# Designing a minibinder against dTDP-4-dehydrorhamnose 3,5-epimerase

How does a helical binder grip a surface made mostly of loops? This site on dTDP-4-dehydrorhamnose 3,5-epimerase, a bacterial enzyme, mixes alanines and prolines with aromatic rings, charged side chains and exposed backbone. A binder has to cover the nonpolar parts while compensating any polar group it takes away from water.

The target sequence is: MRFTETEIAGVVVADIEPHTDERGAFARLQCPEEFAAAGHPFGPVQTSLSRNPQVGTLRGMHYQKPPHAETKLVRCVRGRIFDVALDLRPASRTHRRWTAVELSADNARALYIPEGVAHGFLTLEPNSDVLYQIAPAYTAGHEAGVRWDDPAFAIAWPMAPALISPRDATYPDYANGAG

Our starting 76-residue minibinder is: RLSPALRRLARALLTALRSGEFRSPEEVRRRFREFIDEFRELAEARGEEDLDPEERAAIRRIRQAMYREEARLRRR

A model of the two together, with the target as the first chain:
């Protein structure tokens, strides 16, 4: 796998290196040794699938609070999404800044999201499936979020969401230290 | 209540969005990103980390105008 740093510290793009022949291609999607060698130790313990039938479905912006903060590797395995990482780490040089990457079945690209960074996506095609690999295991009751359209971050989504949960639509305005 | 520099910046983009000078939704989004980067730099120059309510309202107003213009361009 090939790793490219983003402008957000610790948020990394992971690209596949496929081996091809006349039948198609084979590529490793995750390897703890390769992540460790790149300086981003990652040993996921849960893999989950998000299925999104409708274009313009927005999920986010989500993170887990300490001590249950999580690291994620996010890939689109069907369709196409606008994938966003938002830095909520108070001591970070990039606090309140975000980066976005297009993830698709065609590019098989993944976004590595470290602890303290919130994640969300907007589907750009119908029937977009998002694969998550996480560490440590998800712990109910410790999820938190900030609103997709909060002016404090001003995320440049390619469209307003056509579908968003009431919870994701109604996070309060972000304030200093509020999380 | 916005600083004069922030007011000028917001007014310029709002005028451009209302004038119909953009040719594609992608151009509108690119201009919005440039606006946000510049707006943040100017707001941060006052020494405060958080945006005040008027700065937040200005950004919301511009985002609404942006989505309105994107929708118009898609119908063309």
């Amino acid at each position: 796998m090939r790793f490219t740093e983003t402008e957000i510290a610790g948020v990394v793009v992971a690209d596949i290196e496929p081996h091809t022949d006349e039948r198609g291609a084979f590529a490793r999607l995750q390897c703890p040794e390769e992540f460790a060698a790149a300086g981003h130790p990652f040993g996921p313990v849960q893999t989950s699938l998000s299925r999104n039938p409708q274009v313009g479905t927005l999920r986010g912006m989500h993170y887990q609070k300490p001590p249950h903060a999580e690291t994620k590797l996010v890939r689109c395995v069907r369709g196409r999404i606008f994938d966003v990482a938002l830095d909520l780490r108070p001591a970070s040089r990039t606090h309140r800044r975000w980066t976005a990457v297009e993830l698709s079945a065609d590019n098989a690209r993944a976004l590595y999201i470290p602890e303290g960074v919130a994640h969300g996506f907007l589907t750009l095609e119908p029937n977009s499936d998002v694969l998550y690999q996480i560490a440590p295991a998800y712990t109910a009751g410790h999820e938190a979020g900030v609103r997709w359209d909060d002016p404090a971050f001003a995320i440049a989504w390619p469209m307003a969401p056509a579908l968003i949960s009431p919870r994701d639509a109604t996070y309060p305005d972000y304030a200093n230290g509020a999380g | 209540r916005l600083s004069p520099a922030l007011r000028r910046l917001a007014r310029a983009l709002l005028t451009a969005l209302r004038s119909g000078e953009f040719r594609s939704p992608e151009e509108v989004r690119r201009r919005f990103r440039e606006f946000i980067d510049e707006f943040r730099e100017l707001a941060e120059a006052r020494g405060e980390e958080d945006l005040d309510p008027e700065e937040r309202a200005a950004i919301r107003r511009i985002r609404q105008a942006m989505y309105r213009e994107e929708a118009r361009l898609r119908r063309r």

Every structure and binding effect here is a computed prediction, and nothing has been measured. We compare each variant with the baseline, the best design so far. All swaps are in the binder, which meets the target through helix 2, helix 3 and the loop between them.

1. I36L, in helix 2, scores below the baseline. Ile36 rests against the target's Ala154, whereas the leucine variant cannot be placed reliably. The two side chains are the same size, so shape probably matters here.

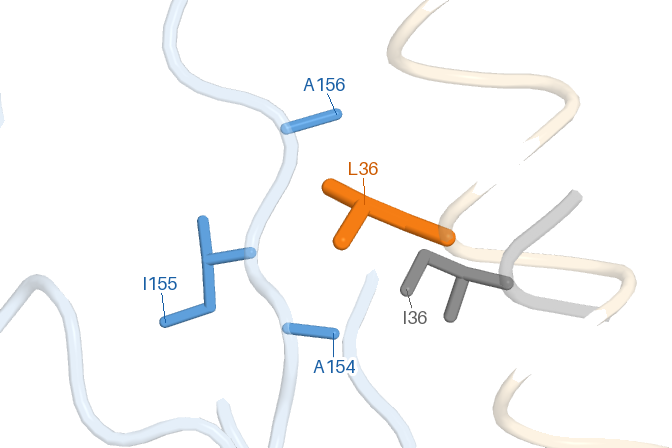
I36L beside target Ala154, Ile155 and Ala156, with the old side chain gray, the new one orange and the target's residues blue. Each close-up shows one of several predicted models, with close polar atoms joined by dashes; the text counts only contacts that most of the models share.

2. R63W, in helix 3, is expected to hurt. Arg63 lies against target Asp149 and hydrogen-bonds to the backbone of Ile155. No dependable arrangement emerges with tryptophan, whose rigid rings may not fit where a flexible chain does.

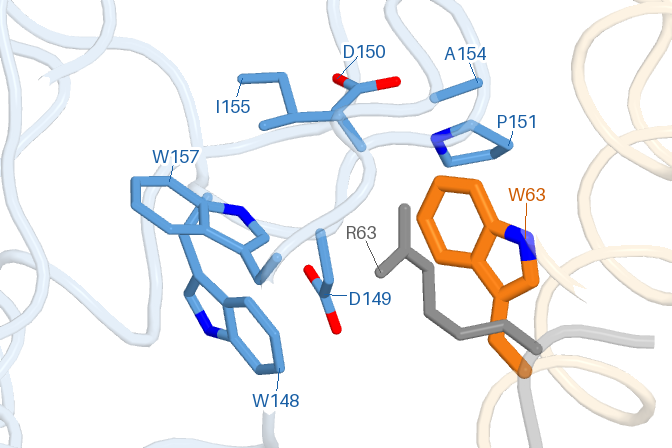
R63W among target Asp149, Ala154 and Ile155.

3. R40G/E49K scores below the baseline. Arg40 in helix 2 hydrogen-bonds to the backbone of target Phe153, and the backbone of loop residue Glu49 bonds to target Arg96. The variant's placement is uncertain. Glycine removes a donor and lysine brings positive charge near an arginine, so either could be responsible.

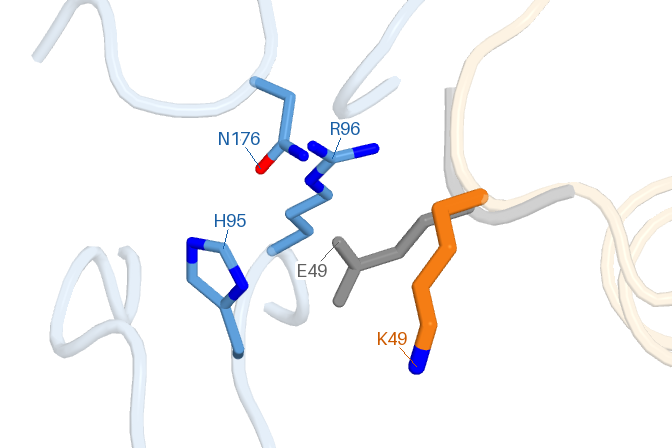
E49K near target His95, Arg96 and Asn176, with the variant laid onto the earlier design's pose.

4. E70Q scores far above the baseline and is carried forward. Glu70 in helix 3 only grazes target Pro158, but glutamine hydrogen-bonds to its backbone. An amide can donate to a carbonyl where a carboxylate cannot, which plausibly contributes. Elsewhere, binder Arg29 gains a bond to the backbone of target Ala156, while binder Arg60 loses its salt bridge to Asp173.

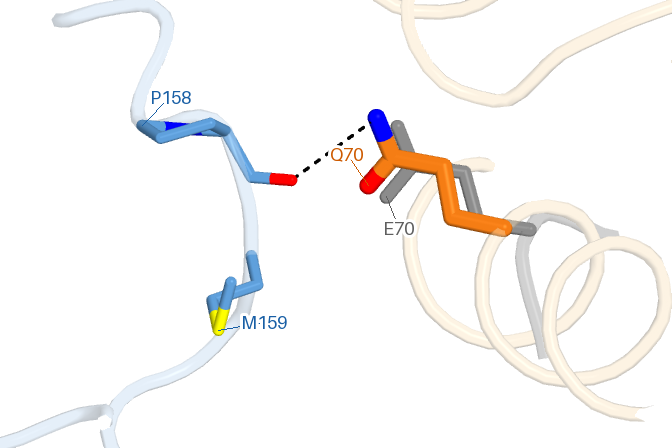
E70Q beside target Pro158 and Met159.

5. R40P/Y67I is expected to hurt badly. In the baseline, Arg40 bonds to the backbone of target Ala152 and Phe153, and Tyr67 in helix 3 covers target Trp148, Met159 and Ala160. The variant yields no trustworthy complex. Proline may distort helix 2, and isoleucine may cover less than a ring does.

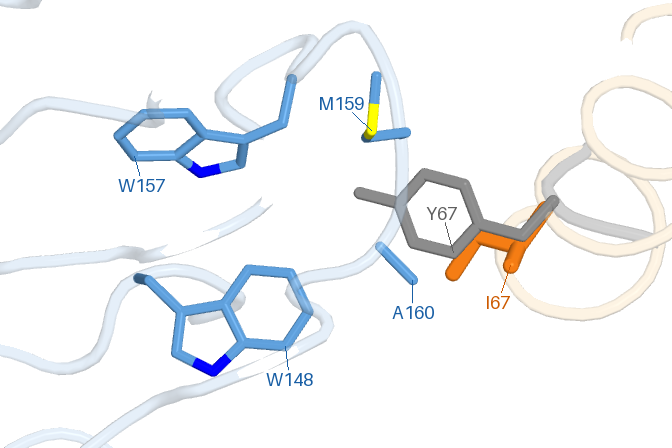
Y67I near target Trp148, Met159 and Ala160, with the variant superimposed on the earlier pose.

6. With R33I/I36V, the design scores far above the baseline and replaces it. Position 33 in helix 2 trades a salt bridge to target Glu7 and contact with Trp98 for packing against Ala156. Val36 still meets target Ala154, now joined by binder Phe32. Compact nonpolar side chains may let the helix settle onto these alanines, though neither swap can be credited alone.

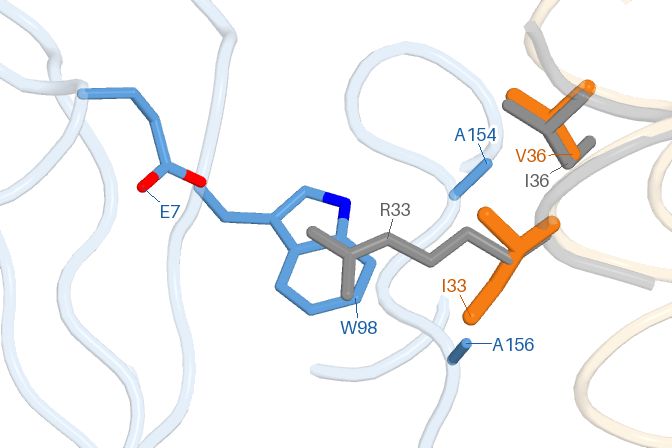
R33I/I36V with target Glu7, Trp98, Ala154 and Ala156.

7. R40E/L51M scores below the new baseline. Met51 in the loop makes fuller contact with target Pro151, and glutamate removes a like-charge pairing with target Arg97. But Glu40 hardly reaches target Ala152 and cannot make arginine's bonds to the backbone there, a loss that probably outweighs those gains.

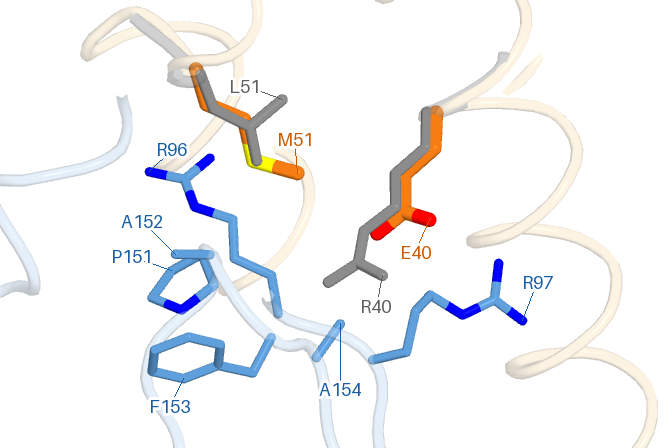
R40E/L51M with target Arg97, Pro151, Ala152 and Phe153.

8. R56L/I59A lands far below the baseline. Both original helix 3 residues press on target Pro151, and Arg56 also pairs with target Asp173. The variant has no reliable placement, perhaps because it gives up both the charge and some cover for the proline.

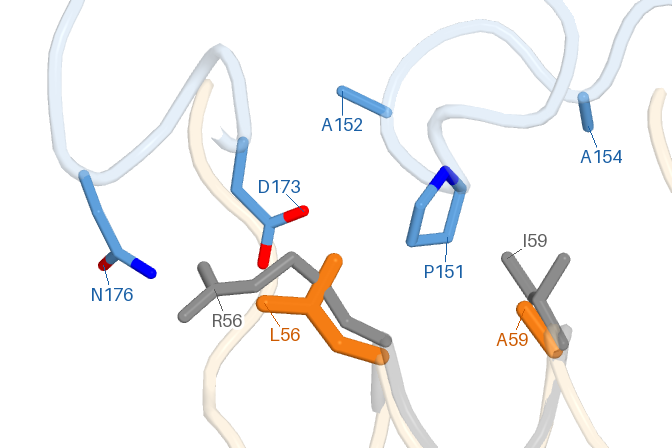
R56L/I59A around target Pro151, Ala152 and Asp173.

9. Y67L is expected to hurt. Leucine touches target Trp148, Met159 and Ala160 just as tyrosine does, although binder Arg60 slips off Pro151. The local contacts do not explain the drop, but a flat ring may fit this patch more closely.

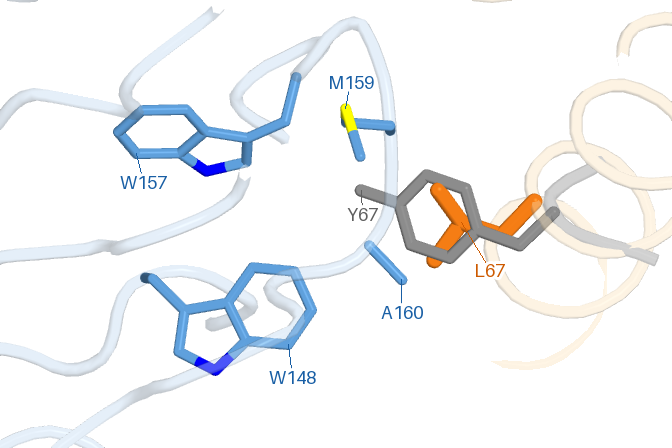
Y67L against target Trp148, Met159 and Ala160.

10. D50W scores about level with the baseline, so aspartate stays. In the binder's loop, Asp50 forms a salt bridge with target Arg96 and touches Asn176. Tryptophan lies against Arg96 instead, apparently an even trade.

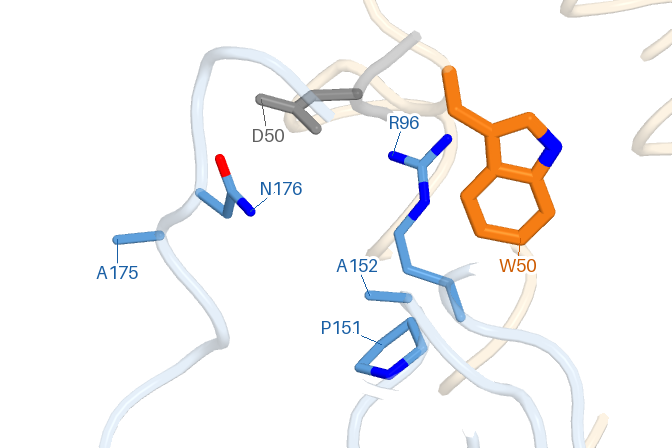
D50W near target Arg96 and Asn176.

11. R60L is expected to make little difference, and we keep arginine. Both side chains contact target Pro151, suggesting that leucine can stand in for the hydrocarbon part of arginine.

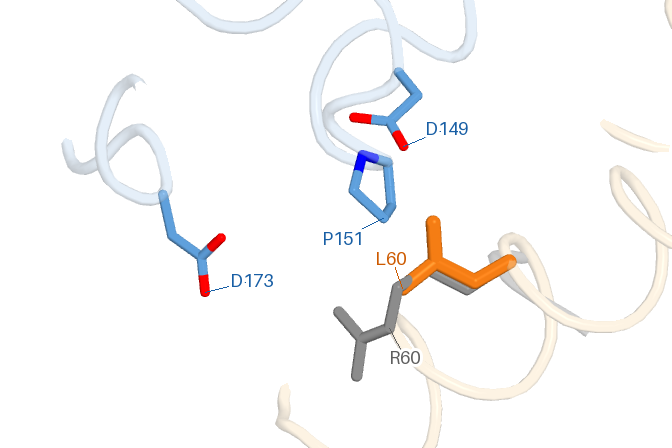
R60L with target Asp149, Pro151 and Asp173.

12. R29W/F32L, in helix 2, scores below the baseline. Trp29 retains contact with target Phe82 and Pro158 and the bond to Ala156's backbone, but stops packing against that alanine, as does binder Ile33. Leu32 loses target Ala154. Binder Tyr67 gains a bond to the target backbone, while Arg40 and Arg74 lose theirs to Ala152 and Pro158. Thinner cover over the alanines may be part of the cost.

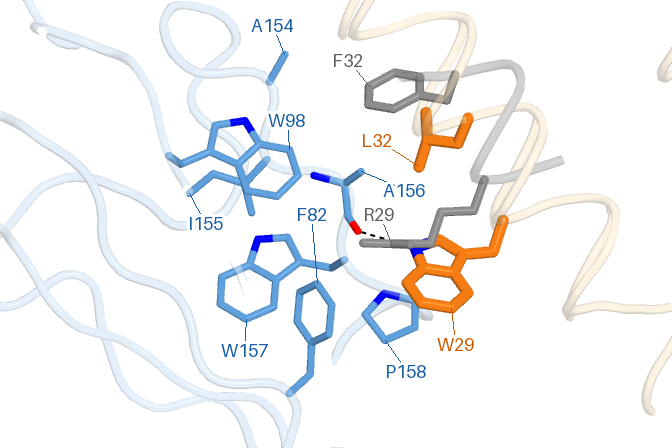
R29W/F32L with target Phe82, Ala154, Ala156 and Pro158.

13. Q70K is expected to hurt a great deal. In this baseline Gln70 only brushes target Pro158 and Met159, whereas lysine bonds to the backbone of Trp157 and Pro158. Binder Arg29 loses its contact with Pro158, but the contacts hardly explain so large a fall. Since glutamine also beats glutamate, this position may prefer a neutral group.

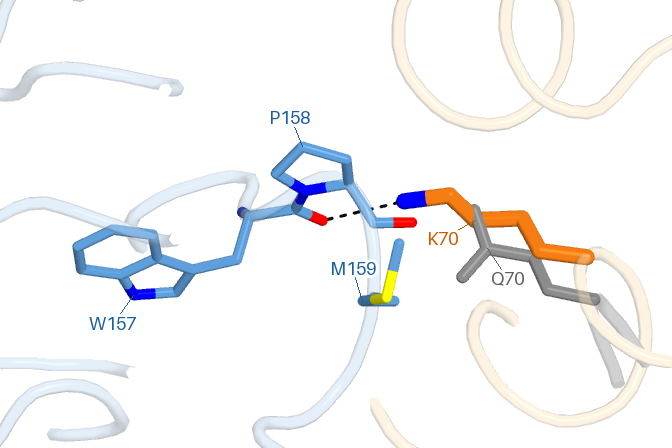
Q70K beside target Trp157, Pro158 and Met159.

14. I59T/R60E scores far below the baseline. Thr59 still meets target Pro151, though with less nonpolar surface. Glu60 leaves that proline and sits near target Asp149, and binder Arg29 stops packing against Ala156. Because leucine is tolerated at 60, repulsion or the threonine seems a likelier cause than the missing arginine.

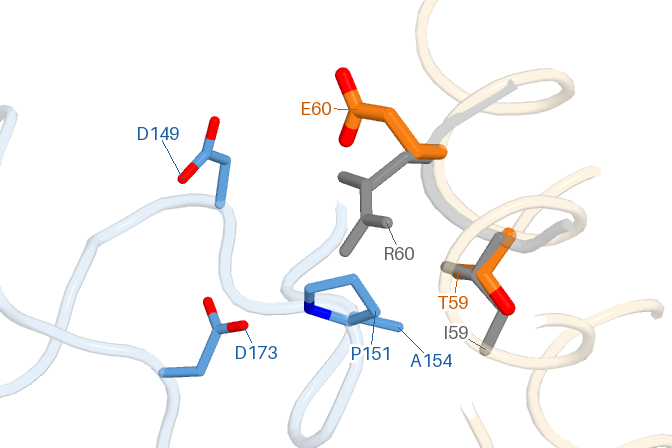
I59T/R60E near target Asp149, Pro151 and Asp173.

15. R63M/Y67F is expected to help, and becomes the baseline. Met63 gives up the bond to target Ile155, keeps Asp149 and adds Ala154. Phe67 holds tyrosine's partners and adds target Trp157. Contacts also shift near the binder's loop, where Arg56 gains target Ala152 but loses its salt bridge to Asp173. Broader nonpolar packing plausibly explains the pair's gain.

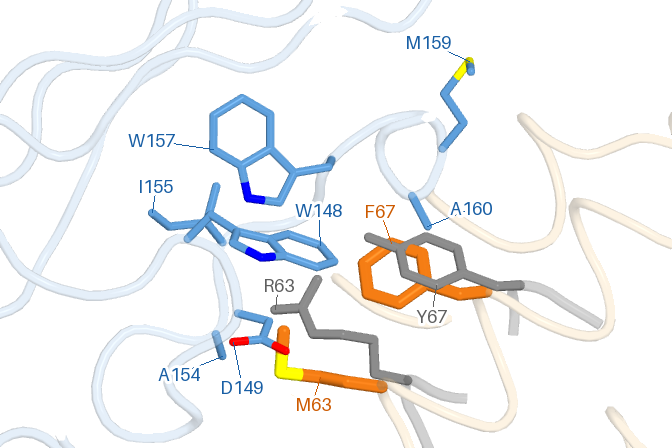
R63M/Y67F with target Trp148, Asp149, Ala154 and Trp157.

16. M66W/F67R falls far below the baseline. In helix 3, Trp66 reaches target Ala156 and Trp157, where methionine makes scant contact. Arg67, however, keeps only Trp148 of the ring's target partners. Trading that hydrophobic cover for a charge probably costs more than the tryptophan adds.

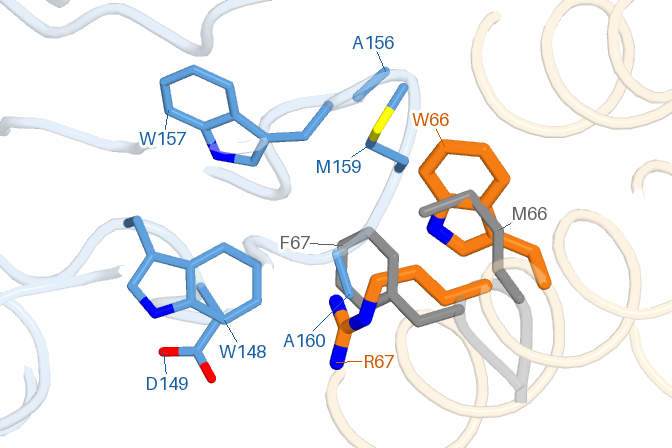
M66W/F67R with target Trp148, Ala156, Trp157 and Met159.

17. V36F/I59V is expected to hurt severely. Val36 and Ile59 sit on target Ala154 and Pro151 respectively, and the variant finds no convincing arrangement. Phenylalanine may crowd the alanine, while valine may fall short of the proline.

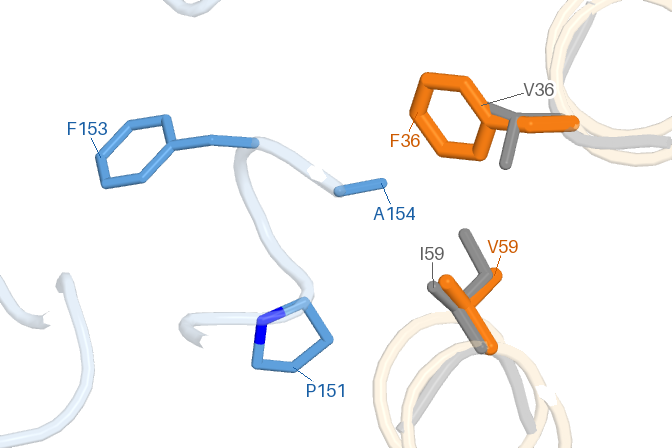
V36F/I59V near target Pro151, Phe153 and Ala154, with the variant overlaid on the earlier pose.

The best design overall is variant 15, which carries R33I/I36V/R63M/Y67F/E70Q. It scores far above the start, and its interface is predicted with confidence.

Its sequence is: RLSPALRRLARALLTALRSGEFRSPEEVRRRFIEFVDEFRELAEARGEEDLDPEERAAIRRIMQAMFREQARLRRR

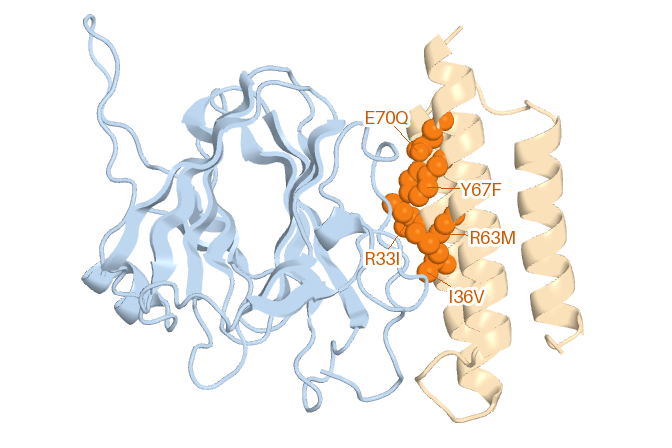
The whole final complex, with the target pale blue, the binder pale orange and the side chains that differ from the start as orange spheres.

So what does this target want? The predictions favor close nonpolar cover along its loop from Trp148 to Ala160. That means binder Phe32, Ile33 and Val36 over target Ala154 and Ala156, Ile59 on target Pro151, a flexible methionine at 63, and an aromatic ring at 67 against the target's tryptophans. They also favor hydrogen-bond donors facing the target's backbone: arginines at binder positions 29, 40, 56 and 74, and a neutral glutamine at 70. Several of these preferences rest on paired swaps or on modelled contacts alone.

Binder positions 50 and 60 have some latitude, accepting tryptophan and leucine respectively. The predictions argue against leucine at 36, tryptophan at 63, losing the ring at 67, and either charge at 70. With less certainty about the individual swaps, they also discourage a bulky ring at 36, removing Arg40, shrinking Ile59, and placing an acid at 60 beside the target's Asp149.